Engineer: The target is a response regulator from Gammaproteobacteria.

Its sequence is: MSEEASKTRPECVLVVEDNEHAAYLLRTLLEHAGYVVSVSPDGRDALAKLASMEPVDLVLLDLMLPYVSGYQVLIEARQNPKWQHVPIIVVTARTLEMDAVRALQTGANDFVRKPFMPEELMARVRRAIDLGRRRSAA

The starting minibinder is: SPERLIRHVVLYFISQIEAQIRERGPDGGGDPREVLEEIKEKFRDYVRGVLKALGIPEEEFDEYLEKLFEIVEREVSN

Predicted structure:
Amino acid sequence: MSEEASKTRPECVLVVEDNEHAAYLLRTLLEHAGYVVSVSPDGRDALAKLASMEPVDLVLLDLMLPYVSGYQVLIEARQNPKWQHVPIIVVTARTLEMDAVRALQTGANDFVRKPFMPEELMARVRRAIDLGRRRSAA
Amino acid sequence: SPERLIRHVVLYFISQIEAQIRERGPDGGGDPREVLEEIKEKFRDYVRGVLKALGIPEEEFDEYLEKLFEIVEREVSN
């Protein structure tokens, strides 16, 4: 039995992504790496989860969402006392330099352009979770 | 299943190509043949990255890639 199985709860990732194929790919990669994954298919569902769920260990957030934009989800997470310190990586097809700047200024921890490189994304997920744990422990 | 995963990867990649073409516009930065070849190379690299991340043995990659291109041709022809 691994140290992780005997010592801690599984680490949880919320994926906010409206493209069903992208969501399936992200879930598959994350579950293979040992994470528990929840998926919000739009910004409305993401906001409902912020209001009702216990915080996850990391959020992967697309900016281009139906109903409620990913920027709105990011703003709401940062204003929510339970979620304000949860690491958020923006993963989006928006490629303009100003989109990355705006996302980081709004409180994103990292910005990744689609199509993402799977090994790079998994490394950024691990790093963001580890940094978030150090912040919580402080 | 591997076939279900492959189908989702193909459809995800197609959606990303469509988004990039739309963003670039008709004058999107050069020789169309070179742009298409660049996209095809990125697709192969992308698929290899997914297969590697899922622990698929590298000796099986070519078989998966052949199946993927068969699926892409079918989906694009629709």

Analyst: Every structure and change in binding discussed here is a computational prediction, not an observation.

Engineer: Is the predicted effect of L5E+H8F+Q16F on affinity positive, negative or null?

Analyst: Negative, so the starting design remains the running best. These mutations in the binder's first helix add a negative charge and replace polar side chains with phenyl rings. Neither design settles reliably onto the target, so there are no dependable contacts to explain the decline.

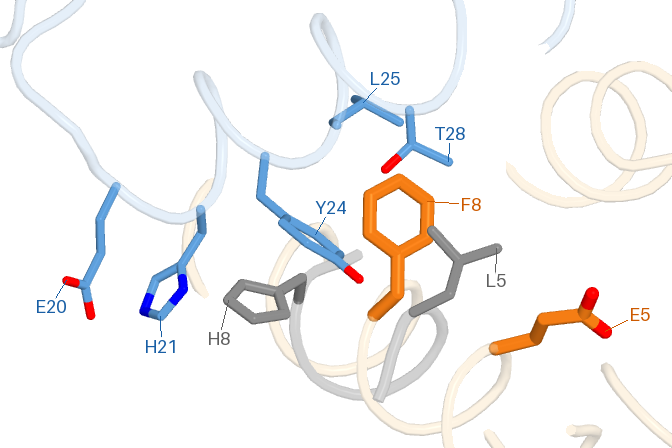
H8F and L5E near target Glu20, His21, Tyr24, Leu25 and Thr28, with old side chains gray, new ones orange and target residues blue. These views use one predicted model apiece and draw its polar contacts as dashes; only those that persist from model to model count as bonds in the text.

Engineer: In the model, does G49A tighten or loosen the complex?

Analyst: It tightens the modelled complex greatly, and this mutant becomes the running best. The binder now has a credible placement, with Ala49 in its second helix resting against target Pro118. The added methyl group suits proline's nonpolar ring, and since alanine favors helices more than glycine does, it may also steady the binding surface.

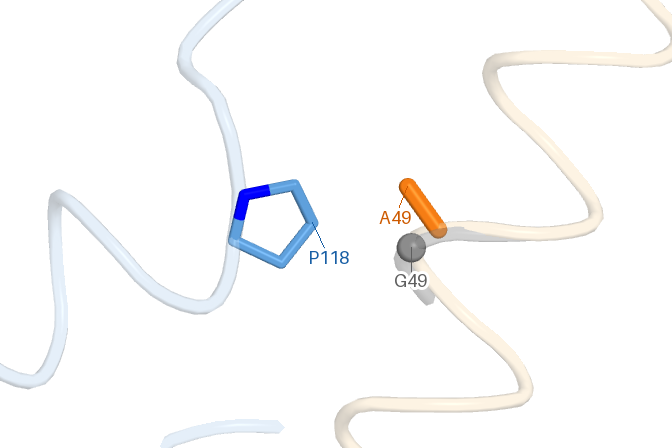
G49A beside target Pro118.

Engineer: How does predicted affinity change with L5D+F13L+L54M?

Analyst: It falls sharply, so we keep the running best. There, binder Leu5 meets target Tyr24, and binder Phe13 meets target Pro115. Binder Leu54 covers target Thr28, Leu29 and His32, with a backbone hydrogen bond to that histidine. The mutant has no dependable placement at all. A charged aspartate in place of a nonpolar contact is a plausible cause, but any of the mutations could contribute.

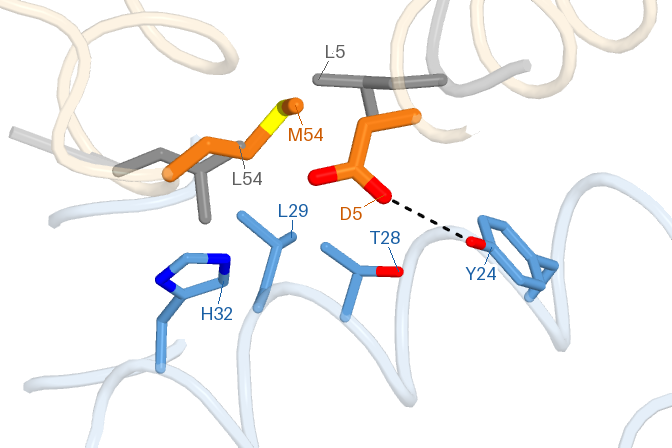
L54M and L5D with target Tyr24, Thr28, Leu29 and His32.

Engineer: Should Y46N be considered a gain-of-binding mutant?

Analyst: Yes, it is predicted to gain binding, and it becomes the running best. In the second helix, Tyr46 lies against target Leu25, Pro115 and Pro118 and hydrogen-bonds to the backbone of target Phe116. Asn46 keeps that bond while contacting target Pro115 and Met117.

The surrounding contacts rearrange. Binder Phe43, Ala53 and Leu54 gain target Pro115, Pro118 and Leu25, respectively, while binder Tyr12 and Phe13 leave Pro115 and Ala49 leaves Pro118. My inference is that the smaller side chain lets the helix seat better without giving up its polar anchor.

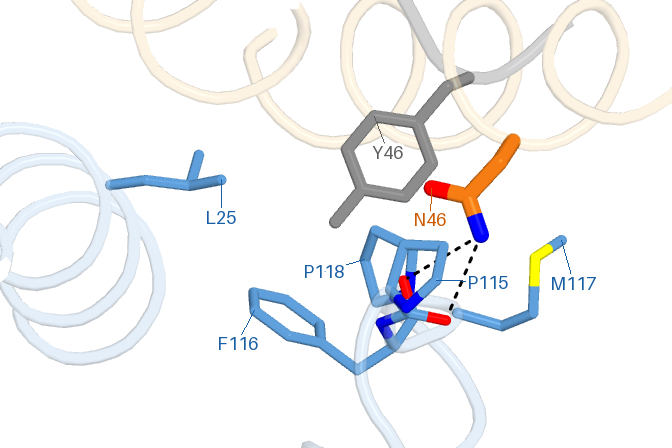
Y46N among target Leu25, Pro115, Phe116, Met117 and Pro118.

Engineer: Would you estimate that S15D+A19Y+F43Q improves, impairs or maintains binding?

Analyst: It likely impairs binding, and the running best stands. In the first helix, Asp15 hydrogen-bonds to target Asn19, which serine only grazes, and Tyr19 reaches target Met64 and Ala93, where alanine has no lasting contact. Gln43 still meets target Pro115, now joined by binder Tyr12 and Phe13. However, binder Asn46 loses its bond to the target backbone. That loss, or the missing ring at 43, may outweigh the additions.

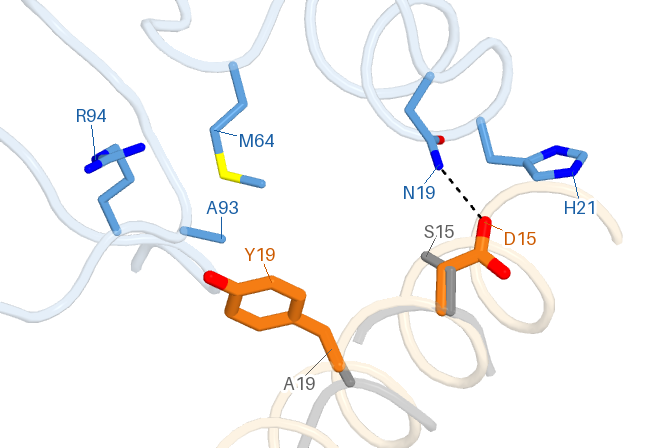
A19Y and S15D with target Asn19, His21, Met64, Ala93 and Arg94.

Engineer: Is L11N a gain-of-affinity mutation?

Analyst: No, predicted affinity is about the same, so we keep Leu11. Both side chains lie against target His21 from the first helix, and binder Tyr12 picks up target Pro115. Histidine can accommodate polar or nonpolar neighbors, which may explain the tolerance.

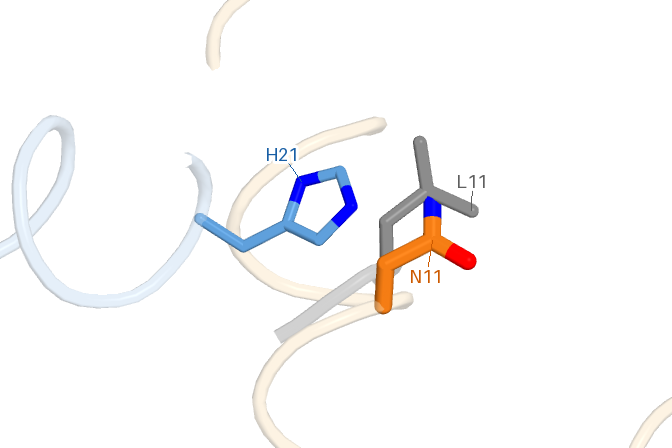
L11N beside target His21.

Engineer: What is the predicted effect of R4H+N46Q+L54I on affinity?

Analyst: Strongly negative, and none of it is carried forward. Binder His4 meets target Tyr24 as arginine does. Gln46, longer than asparagine by a methylene, still touches target Pro115 and Met117 but misses the backbone hydrogen bond. Binder Ile54 only brushes target Leu25, whereas leucine fits against Leu25, Thr28 and Leu29. Length at 46 and branching at 54 may both matter, though this mutant cannot separate them.

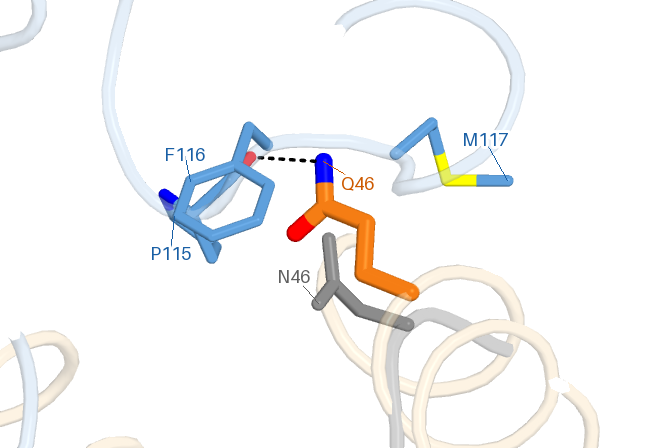
N46Q with target Pro115, Phe116 and Met117.

Engineer: Does L11Y tighten or loosen the modelled complex?

Analyst: Neither; the model rates it about the same, and Leu11 stays. Tyrosine contacts target His21 just as leucine and asparagine do. The larger ring finds no new partner, which suggests that this position is not selective about size.

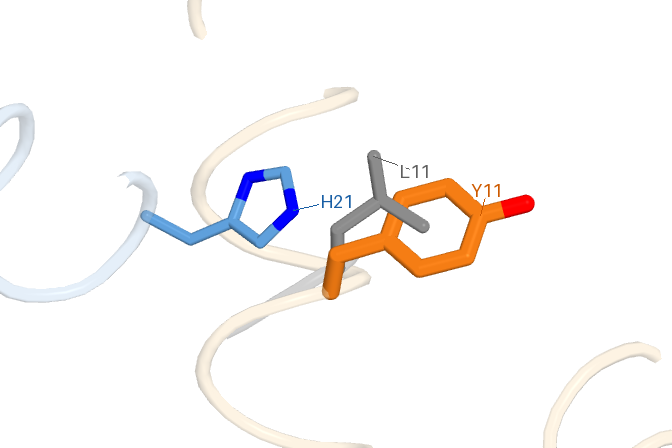
L11Y beside target His21.

Engineer: Describe the change in predicted affinity from N46F.

Analyst: It drops steeply, so Asn46 stays. Phenylalanine touches target Pro115, Phe116 and Pro118, but its side chain cannot hydrogen-bond to the backbone. Binder Ala49 regains target Pro118, and binder Lys52 forms a salt bridge with target Glu119. Meanwhile binder Leu5, Ala53 and Leu54 lose target Thr28, Pro118 and Leu25, respectively. Tyrosine and asparagine both make the backbone bond, so I infer that bulk without a polar group suits this site poorly.

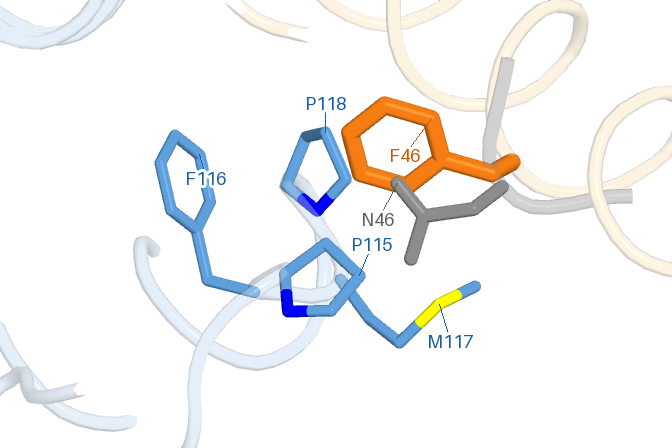
N46F with target Pro115, Phe116, Met117 and Pro118.

Engineer: Does D31E count as a gain-of-binding mutant?

Analyst: No, it is roughly neutral in the predictions and is not kept. The position lies in a binder loop, where neither side chain engages the target consistently, and the charge is unchanged.

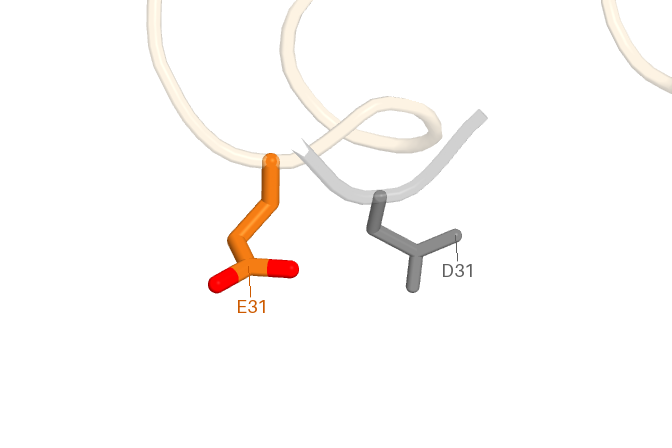
D31E, with no target residue close enough to be drawn.

Engineer: Is V50I expected to improve, impair or maintain binding?

Analyst: It likely impairs binding, so valine stays. From the second helix, Val50 bridges target Leu25 and Pro118. Isoleucine retains Pro118 but trades Leu25 for Phe116, while binder Ala49 also reaches Pro118. Both side chains are nonpolar, so the extra carbon probably disturbs a close fit.

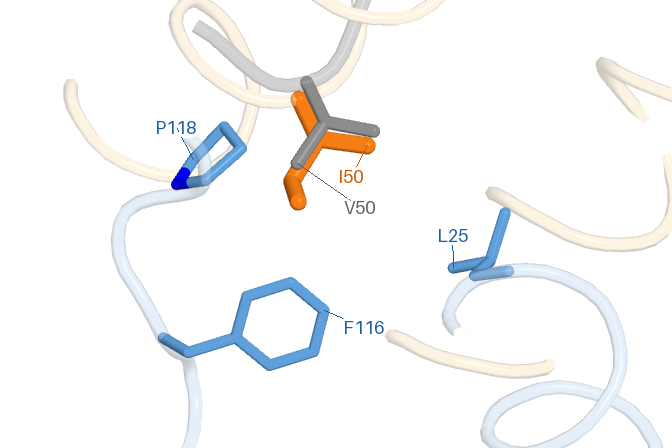
V50I with target Leu25, Phe116 and Pro118.

Engineer: Does L54P bring a gain in affinity?

Analyst: No, it reduces predicted affinity and is set aside. Proline gives up leucine's hold on target Leu25, Thr28 and Leu29, and the binder shifts. Binder Val9 now meets target Leu25, and binder Tyr12 meets target Pro115 and Phe116. Binder Phe43 and Asn46 both leave target Pro115, and Asn46 also leaves Met117. Proline lacks leucine's reach and may distort the end of the second helix.

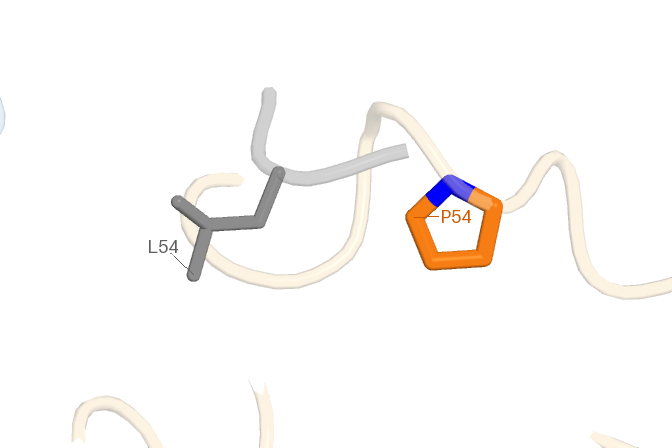
L54P, with the old binder laid onto the new pose and no target residue close enough to be drawn.

Engineer: Is the computed effect of Q16S+F43L+N46G positive, negative or null?

Analyst: Negative, leaving the running best in place. Binder Ser16 contacts target Pro115, where glutamine only skims Lys114 and Pro115. Leu43 and Gly46, however, no longer hold the target. Binder Tyr12 moves against target Pro115 and Phe116 and takes over the hydrogen bond to the Phe116 backbone, while binder Leu5 loses target Tyr24 and Thr28, and binder Ala53 loses target Pro118. The replacement bond apparently cannot make up for the other losses.

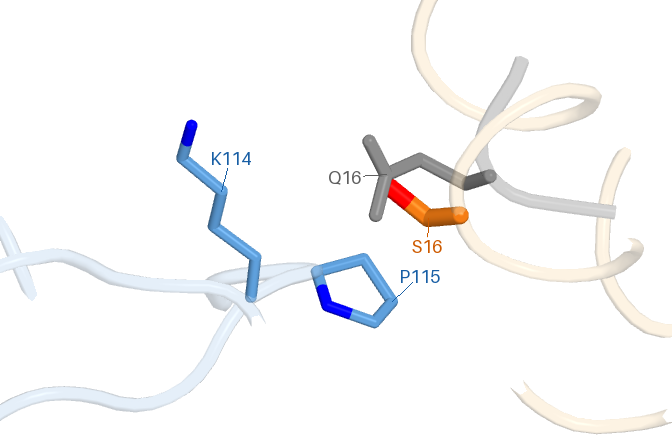
Q16S with target Lys114 and Pro115.

Engineer: In the model, does L11F+A19Y+E63G make the complex tighter or looser?

Analyst: The modelled complex is tighter, and all three mutations enter the running best. Phe11 keeps leucine's contact with target His21. Tyr19 extends the interface to target Met64 and Ala93, nonpolar partners that suit an aromatic ring. Position 63, in the binder's third helix, stays clear of the target as either residue. Tyr19 is a tempting explanation, but it also appears in the unfavorable S15D+A19Y+F43Q, and no mutant tests it alone.

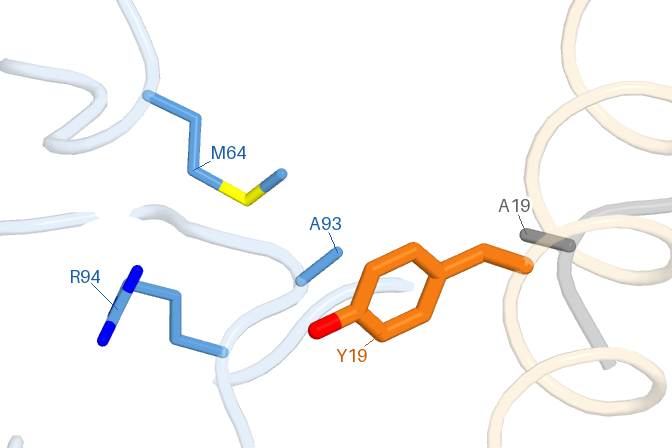
A19Y with target Met64, Ala93 and Arg94.

Engineer: What happens to predicted affinity with F11Q+F43Q+V72M?

Analyst: It falls a long way, and the running best is unchanged. Binder Gln11 still meets target His21, and position 72 in the third helix remains off the interface. Gln43 keeps only a faint contact with target Pro115. Binder Tyr12 gains that proline, but binder Asn46 loses it, and binder Ala49 loses target Met117. Removing the ring at 43 is a reasonable suspect, although the other mutations may share the blame.

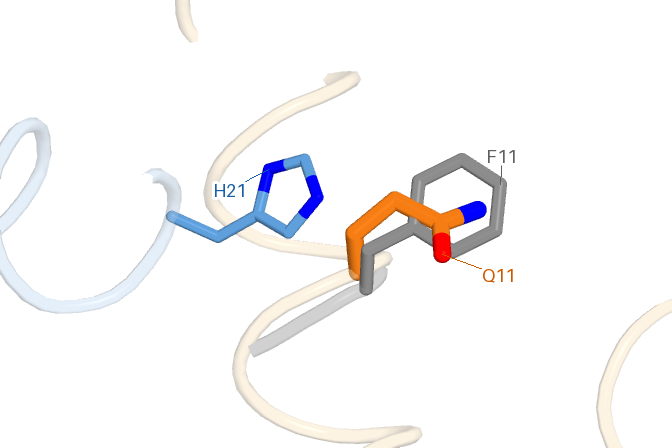
F11Q beside target His21.

Engineer: Should G55D be considered a gain of binding?

Analyst: No, predicted binding is about level, so glycine stays. In the loop after the second helix, Asp55 hydrogen-bonds to target His32, which glycine does not engage. Neighboring binder Leu54 loses target Leu25, so the gain and loss may cancel.

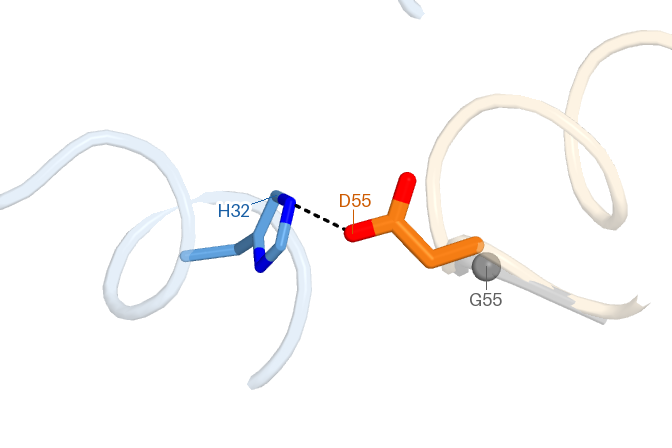
G55D beside target His32.

Engineer: What is your estimate for Q16M: does it improve, impair or maintain binding?

Analyst: It likely maintains binding, and Gln16 is retained. Methionine preserves glutamine's contact with target Lys114 and adds target Ala93. That small additional nonpolar contact brings no evident benefit.

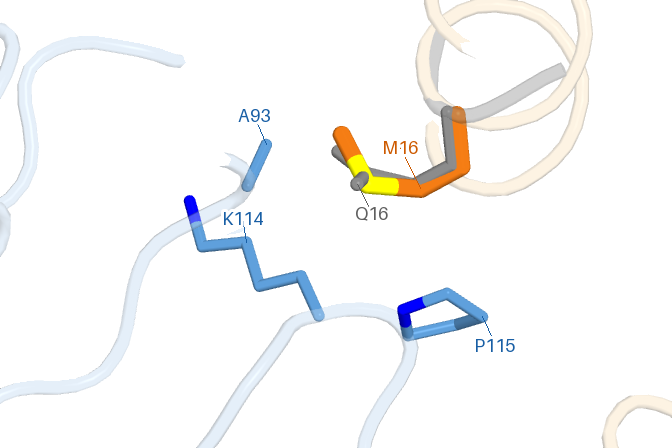
Q16M with target Ala93, Lys114 and Pro115.

Engineer: Which design is best overall?

Analyst: The one carrying L11F+A19Y+Y46N+G49A+E63G. It has a confidently modelled interface and is predicted to bind far better than the start.

Its sequence is: SPERLIRHVVFYFISQIEYQIRERGPDGGGDPREVLEEIKEKFRDNVRAVLKALGIPEEEFDGYLEKLFEIVEREVSN

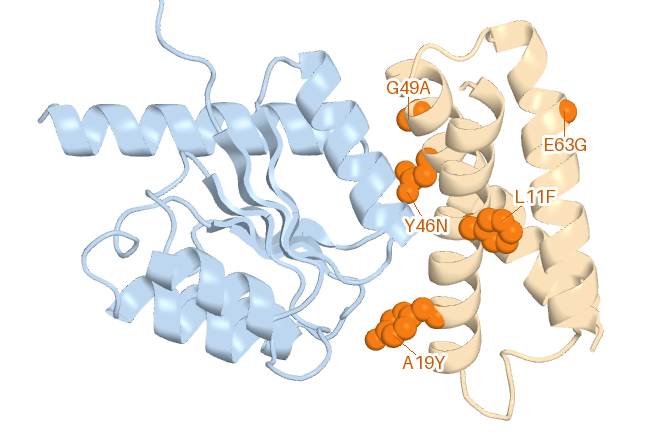
The whole final complex, with the target pale blue, the binder pale orange and side chains that differ from the start as orange spheres.

Engineer: What does this target want from a binder?

Analyst: The predictions favor two helices covering a largely nonpolar surface. On the binder's first helix, Arg4, Leu5 and His8 surround target Tyr24, and His8 hydrogen-bonds to target His21. Binder Tyr12 spans target His21, Ala22, Leu25 and Phe116, while binder Tyr19 reaches target Met64 and Ala93. Binder positions 11 and 16, against target His21 and Lys114, accept both polar and nonpolar side chains.

The second helix appears more selective. Position 46 favors a short polar side chain that can hydrogen-bond to the target's loop backbone, at Pro115 in the final model and Phe116 in earlier ones. Small nonpolar residues fit around it: binder Ala49 against target Met117, Ala53 against Pro118, and Val50 between Leu25 and Pro118. Leucine at 54 suits target Leu25, Thr28 and Leu29. Phenylalanine at 43 looks worth keeping against target Pro115, though it is only ever replaced alongside other mutations.

The predictions argue against glycine at 49, phenylalanine at 46, isoleucine at 50 and proline at 54. They also discourage adding a hydrogen bond or salt bridge at the edge when it comes at the cost of these central contacts.